A phenylalanine, set in a loop between a histidine and a nearby lysine, marked the site that an antibody Fv engaged on a bacterial DUF433 domain-containing protein. No experiments were involved: the structures and the binding effects alike were computational predictions.

Target: MDRIAVDSQIHFGKPCIAGTRITVHSVLQLLTEGLSFEEIIRDYYPDIQVEDIRACLRYAMALVTAEDIHLASA

Starting Fv: VH: QVQLKQSGPGLVQPSQSLSITCTVSGFPLRASDIHWVRQSPGKGLEWLGVIDSDDDTLYNTPFTSRLSINKDNSKSQVFFKMNSLQSNDTAIYYCARDELGYDRQLGYWGQGTLVTVSA VL: DILLTQSPVILSVSPGERVSFSCRASQSISNKLHWYQQRTNGSPRLLIKYASTSVDGIPSRFSGSGSGTDFTLSINSVESEDIADYYCQQSYRERLTFGAGTKLELK

Backbone model:
């Protein structure tokens, strides 16, 4: 089930949870800050489901799988 | 409870800059989008711009050259700055939060900051 | 930009009457139309979202209808606390726009 959408007229064209303006990046950022799925839903995005958070992770995994990541020198 | 409290000046001289701070509570700023809207007798409610959870901004076209919106998530503060004010910039300026996870409908508003640009 | 045209500019009614506010969009915006009330010296207050969905805490006498380009806000029995300006706003595009407003006043 496709839970991630990209629409040029929704949140500047960023990947979002389908039917919302919640970006994949925002969800991933909360996870990197140490929040659990339950904390993200309870405290930040009460109208999404655990499977939406998993879809954000699958989206990022698909990008990693499709491309080599090249570290740029600072 | 969700609150947006605005600081700011009343009177601004022509060609000066306007700075307003919107301090939020009752919700996490870092996962929120904050909009700025002004209201004047001549133009009614006018959307000025938004800053999103990723610090990306979109400004309404007439304001792109003189508007800057920034935030500090650790202080729960959003900073509005507009340069080169003229008399037709006299208005009440609001910060507002859109509803989390839905379209941009502005469910929570600050109290407003009256800005008067002297003639 | 998407233009929202509100009519009429002023509605004068007696308490207890039904009143309707019109908002017309310059292009189809699906149901992405929201209604606000603003009392004198107050901030805007969201009443109706997605054309017809009531916001929690809003009196049931307020209702909204429409889709596409033509939208209506209705108060089925006006009360004195309903004296305010009413605005529509679209969220179909990232650059938000508001209608010019309709003033509701008592005769």

Numbering runs sequentially along each chain. Antibody residues are labelled heavy or light, and unlabelled residues belong to the target. Each mutant was compared with the parent sequence, meaning the best design up to that point.

The first mutant was heavy p.Ala31Gly + p.Tyr102Lys. The CDR-H1 alanine had rested against Tyr44 and Tyr45, and the CDR-H3 tyrosine against Asp47. Predicted affinity was higher, and this became the parent sequence. The glycine kept a backbone hydrogen bond to Tyr45, while the lysine reached Ile10 and hydrogen-bonded through its backbone to Gly19 and Arg21. A better-seated CDR-H3 may explain the gain, though neither swap was tested alone.

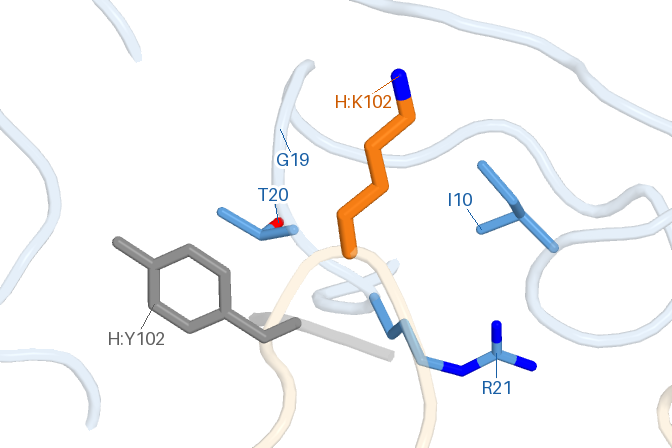
Heavy p.Tyr102Lys near Ile10, Gly19 and Arg21, with the old binder laid onto the new pose (old side chain gray, new one orange, target residues blue). These views use one predicted model apiece and draw its polar contacts as dashes; the text follows the consensus of the predictions, so the two can differ.

Heavy p.Leu100Asp + p.Asp103Gly altered CDR-H3, where the leucine had packed against Arg21 and Ile22 and the aspartate had grazed Arg21. The pair was computed to be strongly unfavorable, and no reliable complex emerged. Placing a charge against nonpolar Ile22, or loosening the loop with glycine, could have been responsible.

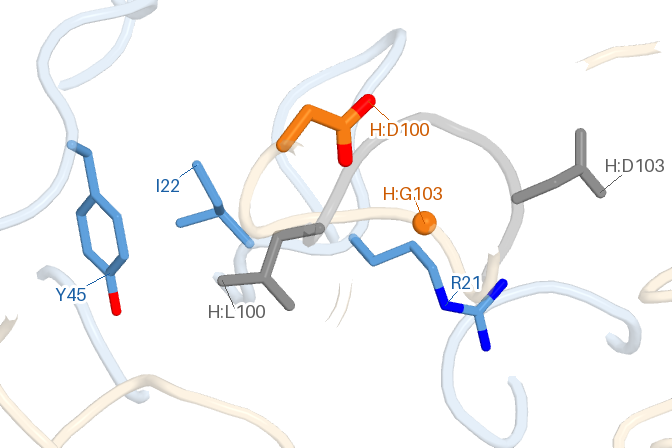
Heavy p.Leu100Asp + p.Asp103Gly laid onto the earlier pose, near Arg21, Ile22 and Tyr45.

Next came heavy p.Arg104Asn + light p.Arg93His. The CDR-H3 arginine had pressed against the like-charged Arg21, and the CDR-L3 arginine had brushed Gln9. The swaps were predicted to be harmless but no improvement, and the parent sequence stayed. The asparagine hydrogen-bonded to Arg21, but heavy Leu100 and heavy Lys102 lost backbone bonds, perhaps offsetting the relief from repulsion.

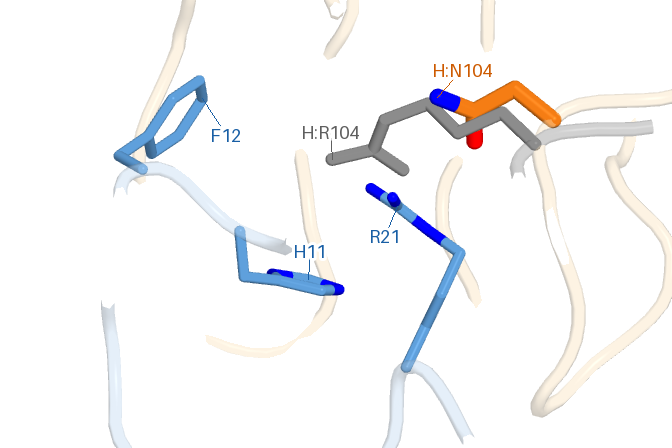
Heavy p.Arg104Asn with His11, Phe12 and Arg21.

Heavy p.Asp98Gln + p.Asp103Gln neutralized CDR-H3 aspartates lying at the fringe of Arg21. Predicted affinity was far lower, with no dependable pose. Such faint contacts did not explain the loss, although the acids may have balanced nearby positive charge or shaped the loop.

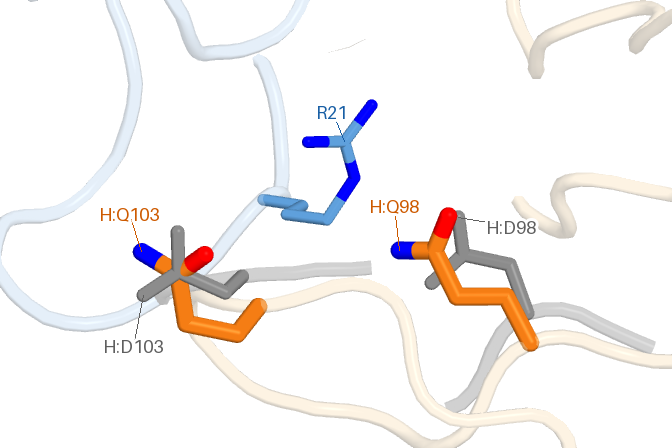
Heavy p.Asp98Gln + p.Asp103Gln beside Arg21.

In heavy p.Ser53Tyr + light p.Tyr92Arg, the CDR-H2 serine had just reached Thr23 and Ser26, and the CDR-L3 tyrosine had skimmed Gln9. This mutant was predicted to be very harmful and could not be placed with confidence. An aromatic ring may have been too large for the serine's space, but the new arginine could also have contributed.

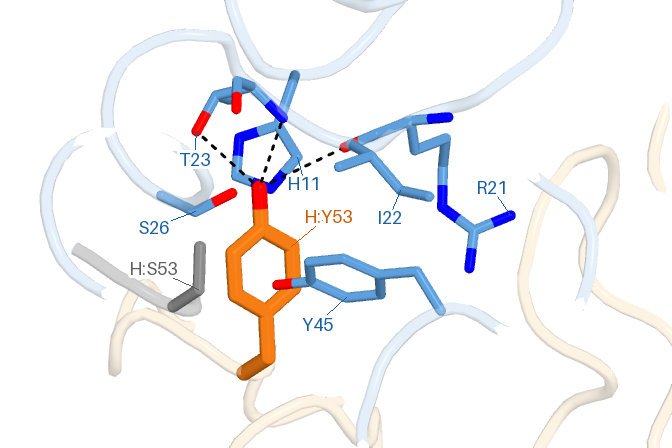
Heavy p.Ser53Tyr among Thr23, Ser26 and Tyr45.

Heavy p.Arg104Gln + light p.Arg93Ser returned to the arginines facing Arg21 and Gln9. The combination was computed to be favorable and was carried forward. The glutamine hydrogen-bonded to Arg21, the serine made no lasting contact, and heavy Asp54 gained a bond to Thr23. Removing repulsion plausibly helped, yet the asparagine mutant had done that too, with similar contacts, so the difference between them remained unexplained.

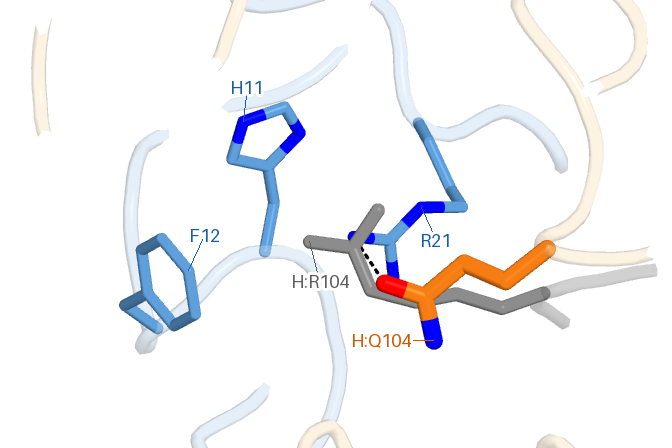
Heavy p.Arg104Gln with His11, Phe12 and Arg21.

The single swap heavy p.Asp54Leu replaced a CDR-H2 residue that had formed a salt bridge with Lys14 and hydrogen bonds with Thr23 and His25. Predicted affinity fell sharply, and the model settled on no convincing pose. Leucine can make neither kind of bond, so it probably left this polar patch without a partner.

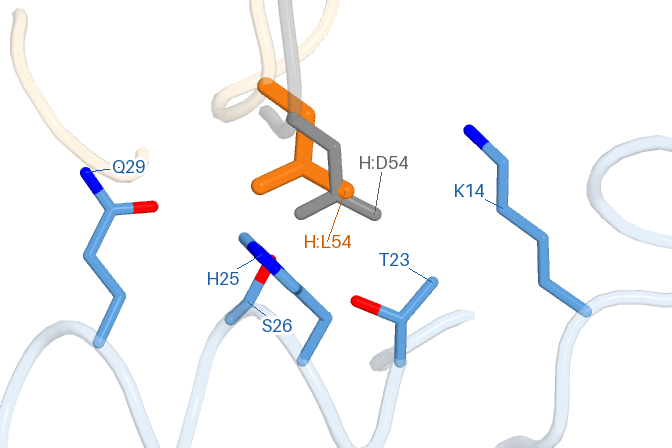
Heavy p.Asp54Leu facing Lys14, Thr23 and His25.

Heavy p.Pro28Leu + p.Ser53Asp changed a CDR-H1 proline lying on Tyr44 and the serine loosely bordering His11, Thr23, Ser26 and Tyr45. The result was computed to be highly unfavorable. The leucine extended to Asp43 and the aspartate bonded to Ser26 and Tyr45, but heavy Gly31 lost its bond to Tyr45 and heavy Arg30 its packing on Leu30 and Glu33. The new contacts may have come at the cost of displacing CDR-H1.

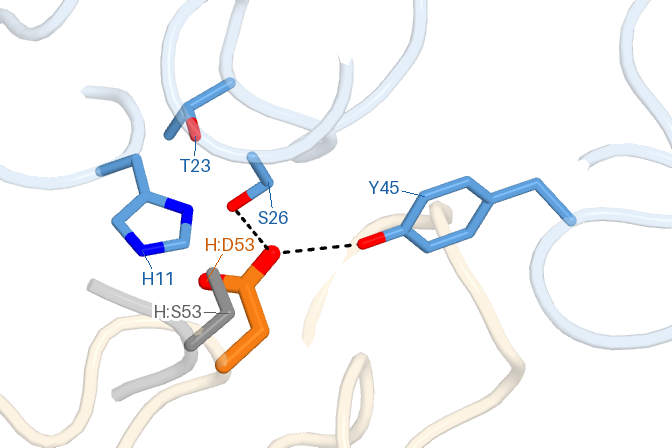
Heavy p.Ser53Asp with His11, Thr23, Ser26 and Tyr45.

Both aspartates replaced in heavy p.Asp54Val + p.Asp56Glu had been paired with Lys14, the former also bonding to Thr23 and His25. The swaps were predicted to be severely harmful. The glutamate kept its salt bridge, but the valine merely leaned on His25, and heavy Asp52 lost its bridge to Lys14. As with leucine, a nonpolar side chain seemed to undo the polar network.

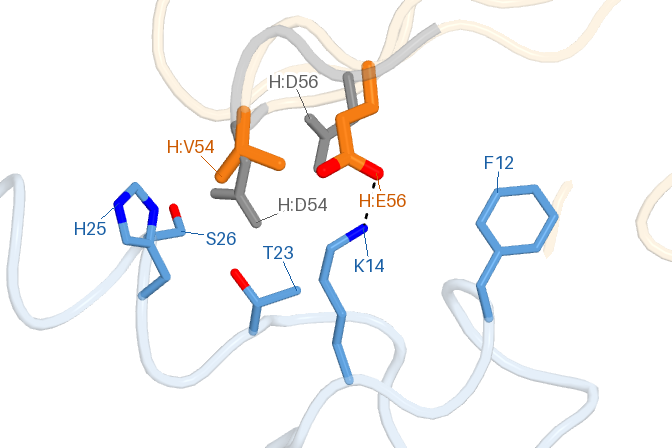
Heavy p.Asp54Val + p.Asp56Glu near Lys14, Thr23 and His25.

Heavy p.Asp103Glu + light p.Glu94Ser combined a position at the edge of Arg21 with a CDR-L3 glutamate that had bridged to Arg21, bonded to the His11 backbone and packed on Phe12. Predicted affinity was much lower, and no trustworthy pose was found. Serine's lack of charge and reach was a likely cause, though every mutant altering heavy Asp103 had fared badly.

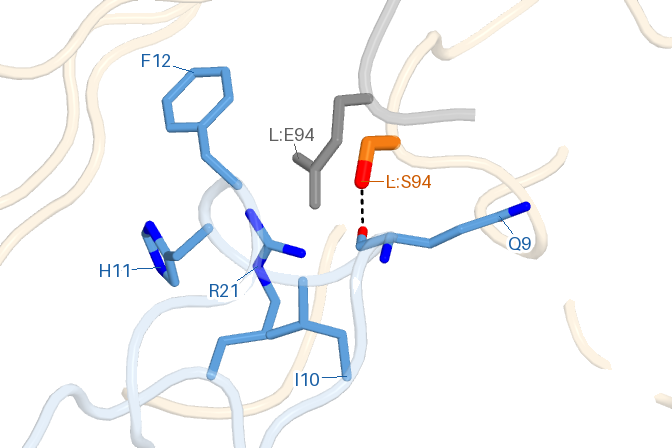
Light p.Glu94Ser near His11, Phe12 and Arg21.

Heavy p.Leu58Tyr exchanged a CDR-H2 leucine that had packed on Phe12. This swap was predicted to be helpful and entered the parent sequence. The tyrosine also lay against Phe12, while heavy Asp98 and heavy Leu100 gained contacts with Arg21. A broad aromatic face probably suited the phenyl ring better.

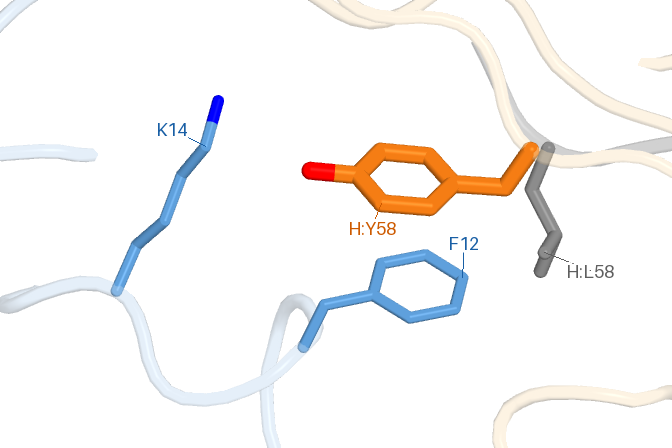
Heavy p.Leu58Tyr beside Phe12 and Lys14.

In heavy p.Asp33Tyr + p.Asp52Glu, the CDR-H1 aspartate had lightly touched His11 and Arg21, and the CDR-H2 aspartate had bonded to His11 and Lys14. The mutant was computed to be very unfavorable, its placement uncertain. Both side chains grew, suggesting crowding around His11, and an acid near Arg21 was also lost.

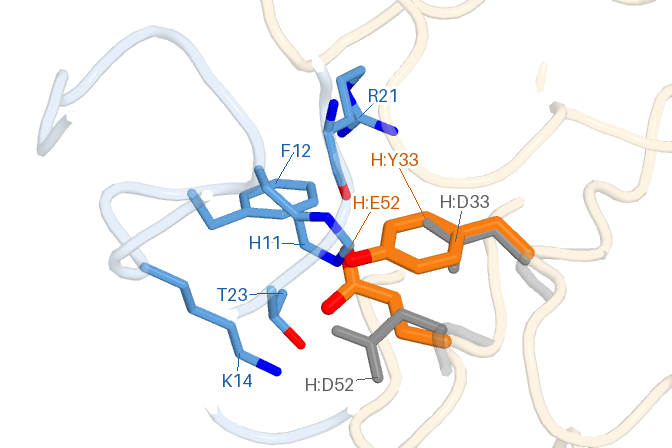
Heavy p.Asp33Tyr + p.Asp52Glu laid onto the earlier pose, near His11, Lys14 and Arg21.

Heavy p.Asp56Asn + light p.Tyr92Ile replaced a salt-bridge partner of Lys14 and a ring resting on Gln9. Predicted affinity was lower. Both new residues barely reached those partners, and heavy Asp52 let go of His11. Asparagine resembles aspartate in shape, so the missing charge may have mattered.

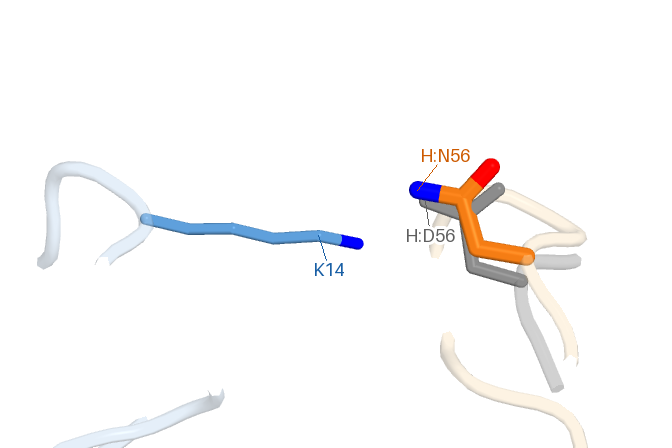
Heavy p.Asp56Asn beside Lys14.

Light p.Glu94Asp + p.Arg95Tyr changed neighbors in CDR-L3. The glutamate had engaged Gln9, His11, Phe12 and Arg21, whereas the arginine had no steady partner. The pair was computed to be favorable and was kept. The aspartate retained the Arg21 salt bridge and the bonds to the His11 and Phe12 backbone, and the tyrosine packed on Phe12. CDR-H3 traded some Arg21 contacts for Tyr45 and Asp47. Added aromatic packing was a plausible reason, though it was not isolated.

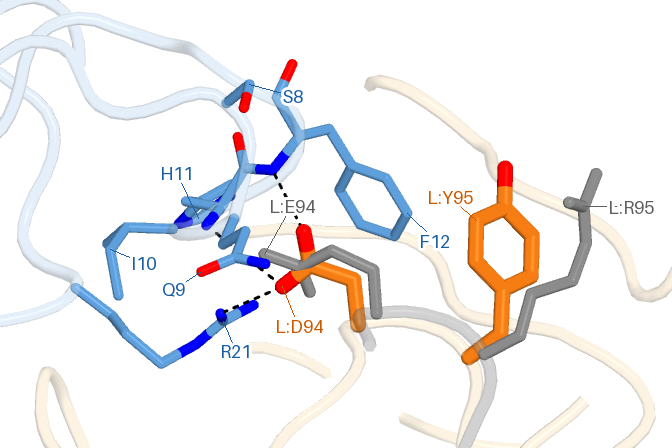
Light p.Glu94Asp + p.Arg95Tyr with His11, Phe12 and Arg21.

Heavy p.Asp56Tyr + light p.Tyr92Lys revisited the acid paired with Lys14 and the tyrosine near Gln9. These swaps were predicted to be harmful. The new tyrosine packed on Lys14, and the lysine scarcely met Gln9. Packing apparently did not make up for a salt bridge, though both neutral replacements of heavy Asp56 had come with a swap of light Tyr92.

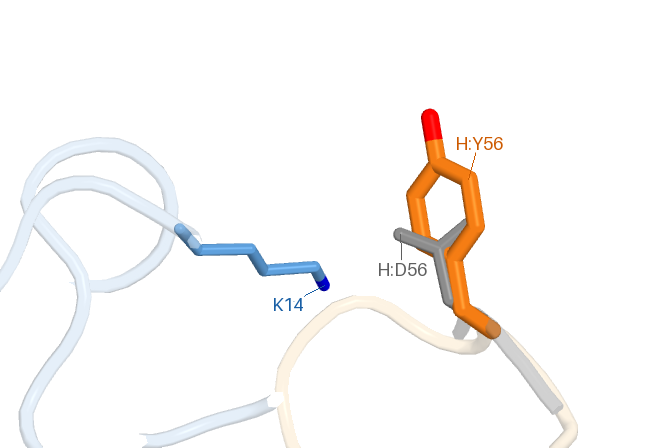
Heavy p.Asp56Tyr beside Lys14.

In heavy p.Arg30Tyr + p.Asp54Asn, the CDR-H1 arginine had packed on Leu30 and bridged to Glu33, while the aspartate had tied together Lys14, Thr23, His25 and Ser26. Predicted affinity dropped steeply. The tyrosine only rested on Glu33, and the asparagine offered hydrogen bonds but no salt bridge to Lys14. Loss of charge pairing, at either position or both, was the likely cause.

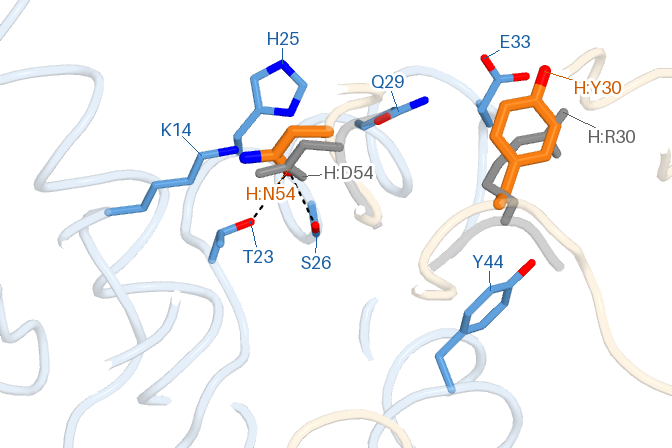
Heavy p.Arg30Tyr + p.Asp54Asn with Lys14, Thr23, His25 and Glu33.

The best design overall carried heavy p.Ala31Gly + p.Leu58Tyr + p.Tyr102Lys + p.Arg104Gln and light p.Arg93Ser + p.Glu94Asp + p.Arg95Tyr. Its predicted affinity was far higher than at the start, and its interface was modelled with confidence.

Final Fv: VH: QVQLKQSGPGLVQPSQSLSITCTVSGFPLRGSDIHWVRQSPGKGLEWLGVIDSDDDTYYNTPFTSRLSINKDNSKSQVFFKMNSLQSNDTAIYYCARDELGKDQQLGYWGQGTLVTVSA VL: DILLTQSPVILSVSPGERVSFSCRASQSISNKLHWYQQRTNGSPRLLIKYASTSVDGIPSRFSGSGSGTDFTLSINSVESEDIADYYCQQSYSDYLTFGAGTKLELK

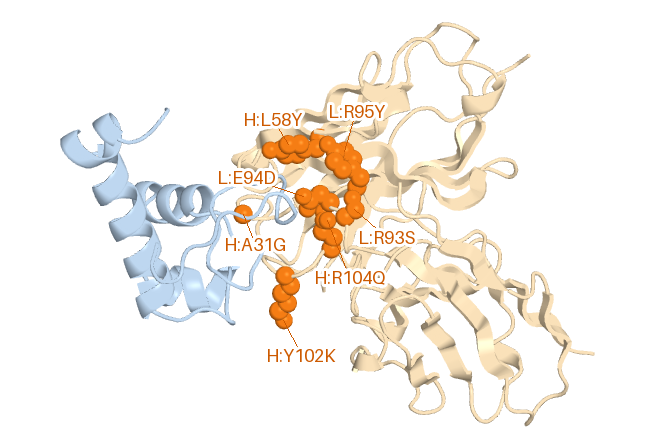
The final complex, with the target pale blue, the binder pale orange and side chains differing from the start as orange spheres.

The predictions favored matched charges around an aromatic contact. Lys14 and its polar neighbors were best served by aspartates at heavy 52, 54 and 56. Phe12 suited tyrosines at heavy 58 and light 95. Arg21 was best met by an acid at light 94 and neutral glutamine at heavy 104, while heavy Arg30 and heavy Lys102 answered Glu33 and Asp47. Heavy Pro28, Gly31 and Leu100 covered Tyr44 and Tyr45.

The clearest thing to avoid was a nonpolar residue at heavy 54. Paired swaps also argued, less directly, against neutralizing the acids near Lys14 and Arg21, enlarging heavy 33, 52 or 53, or replacing heavy Asp103, however slight its contact appeared.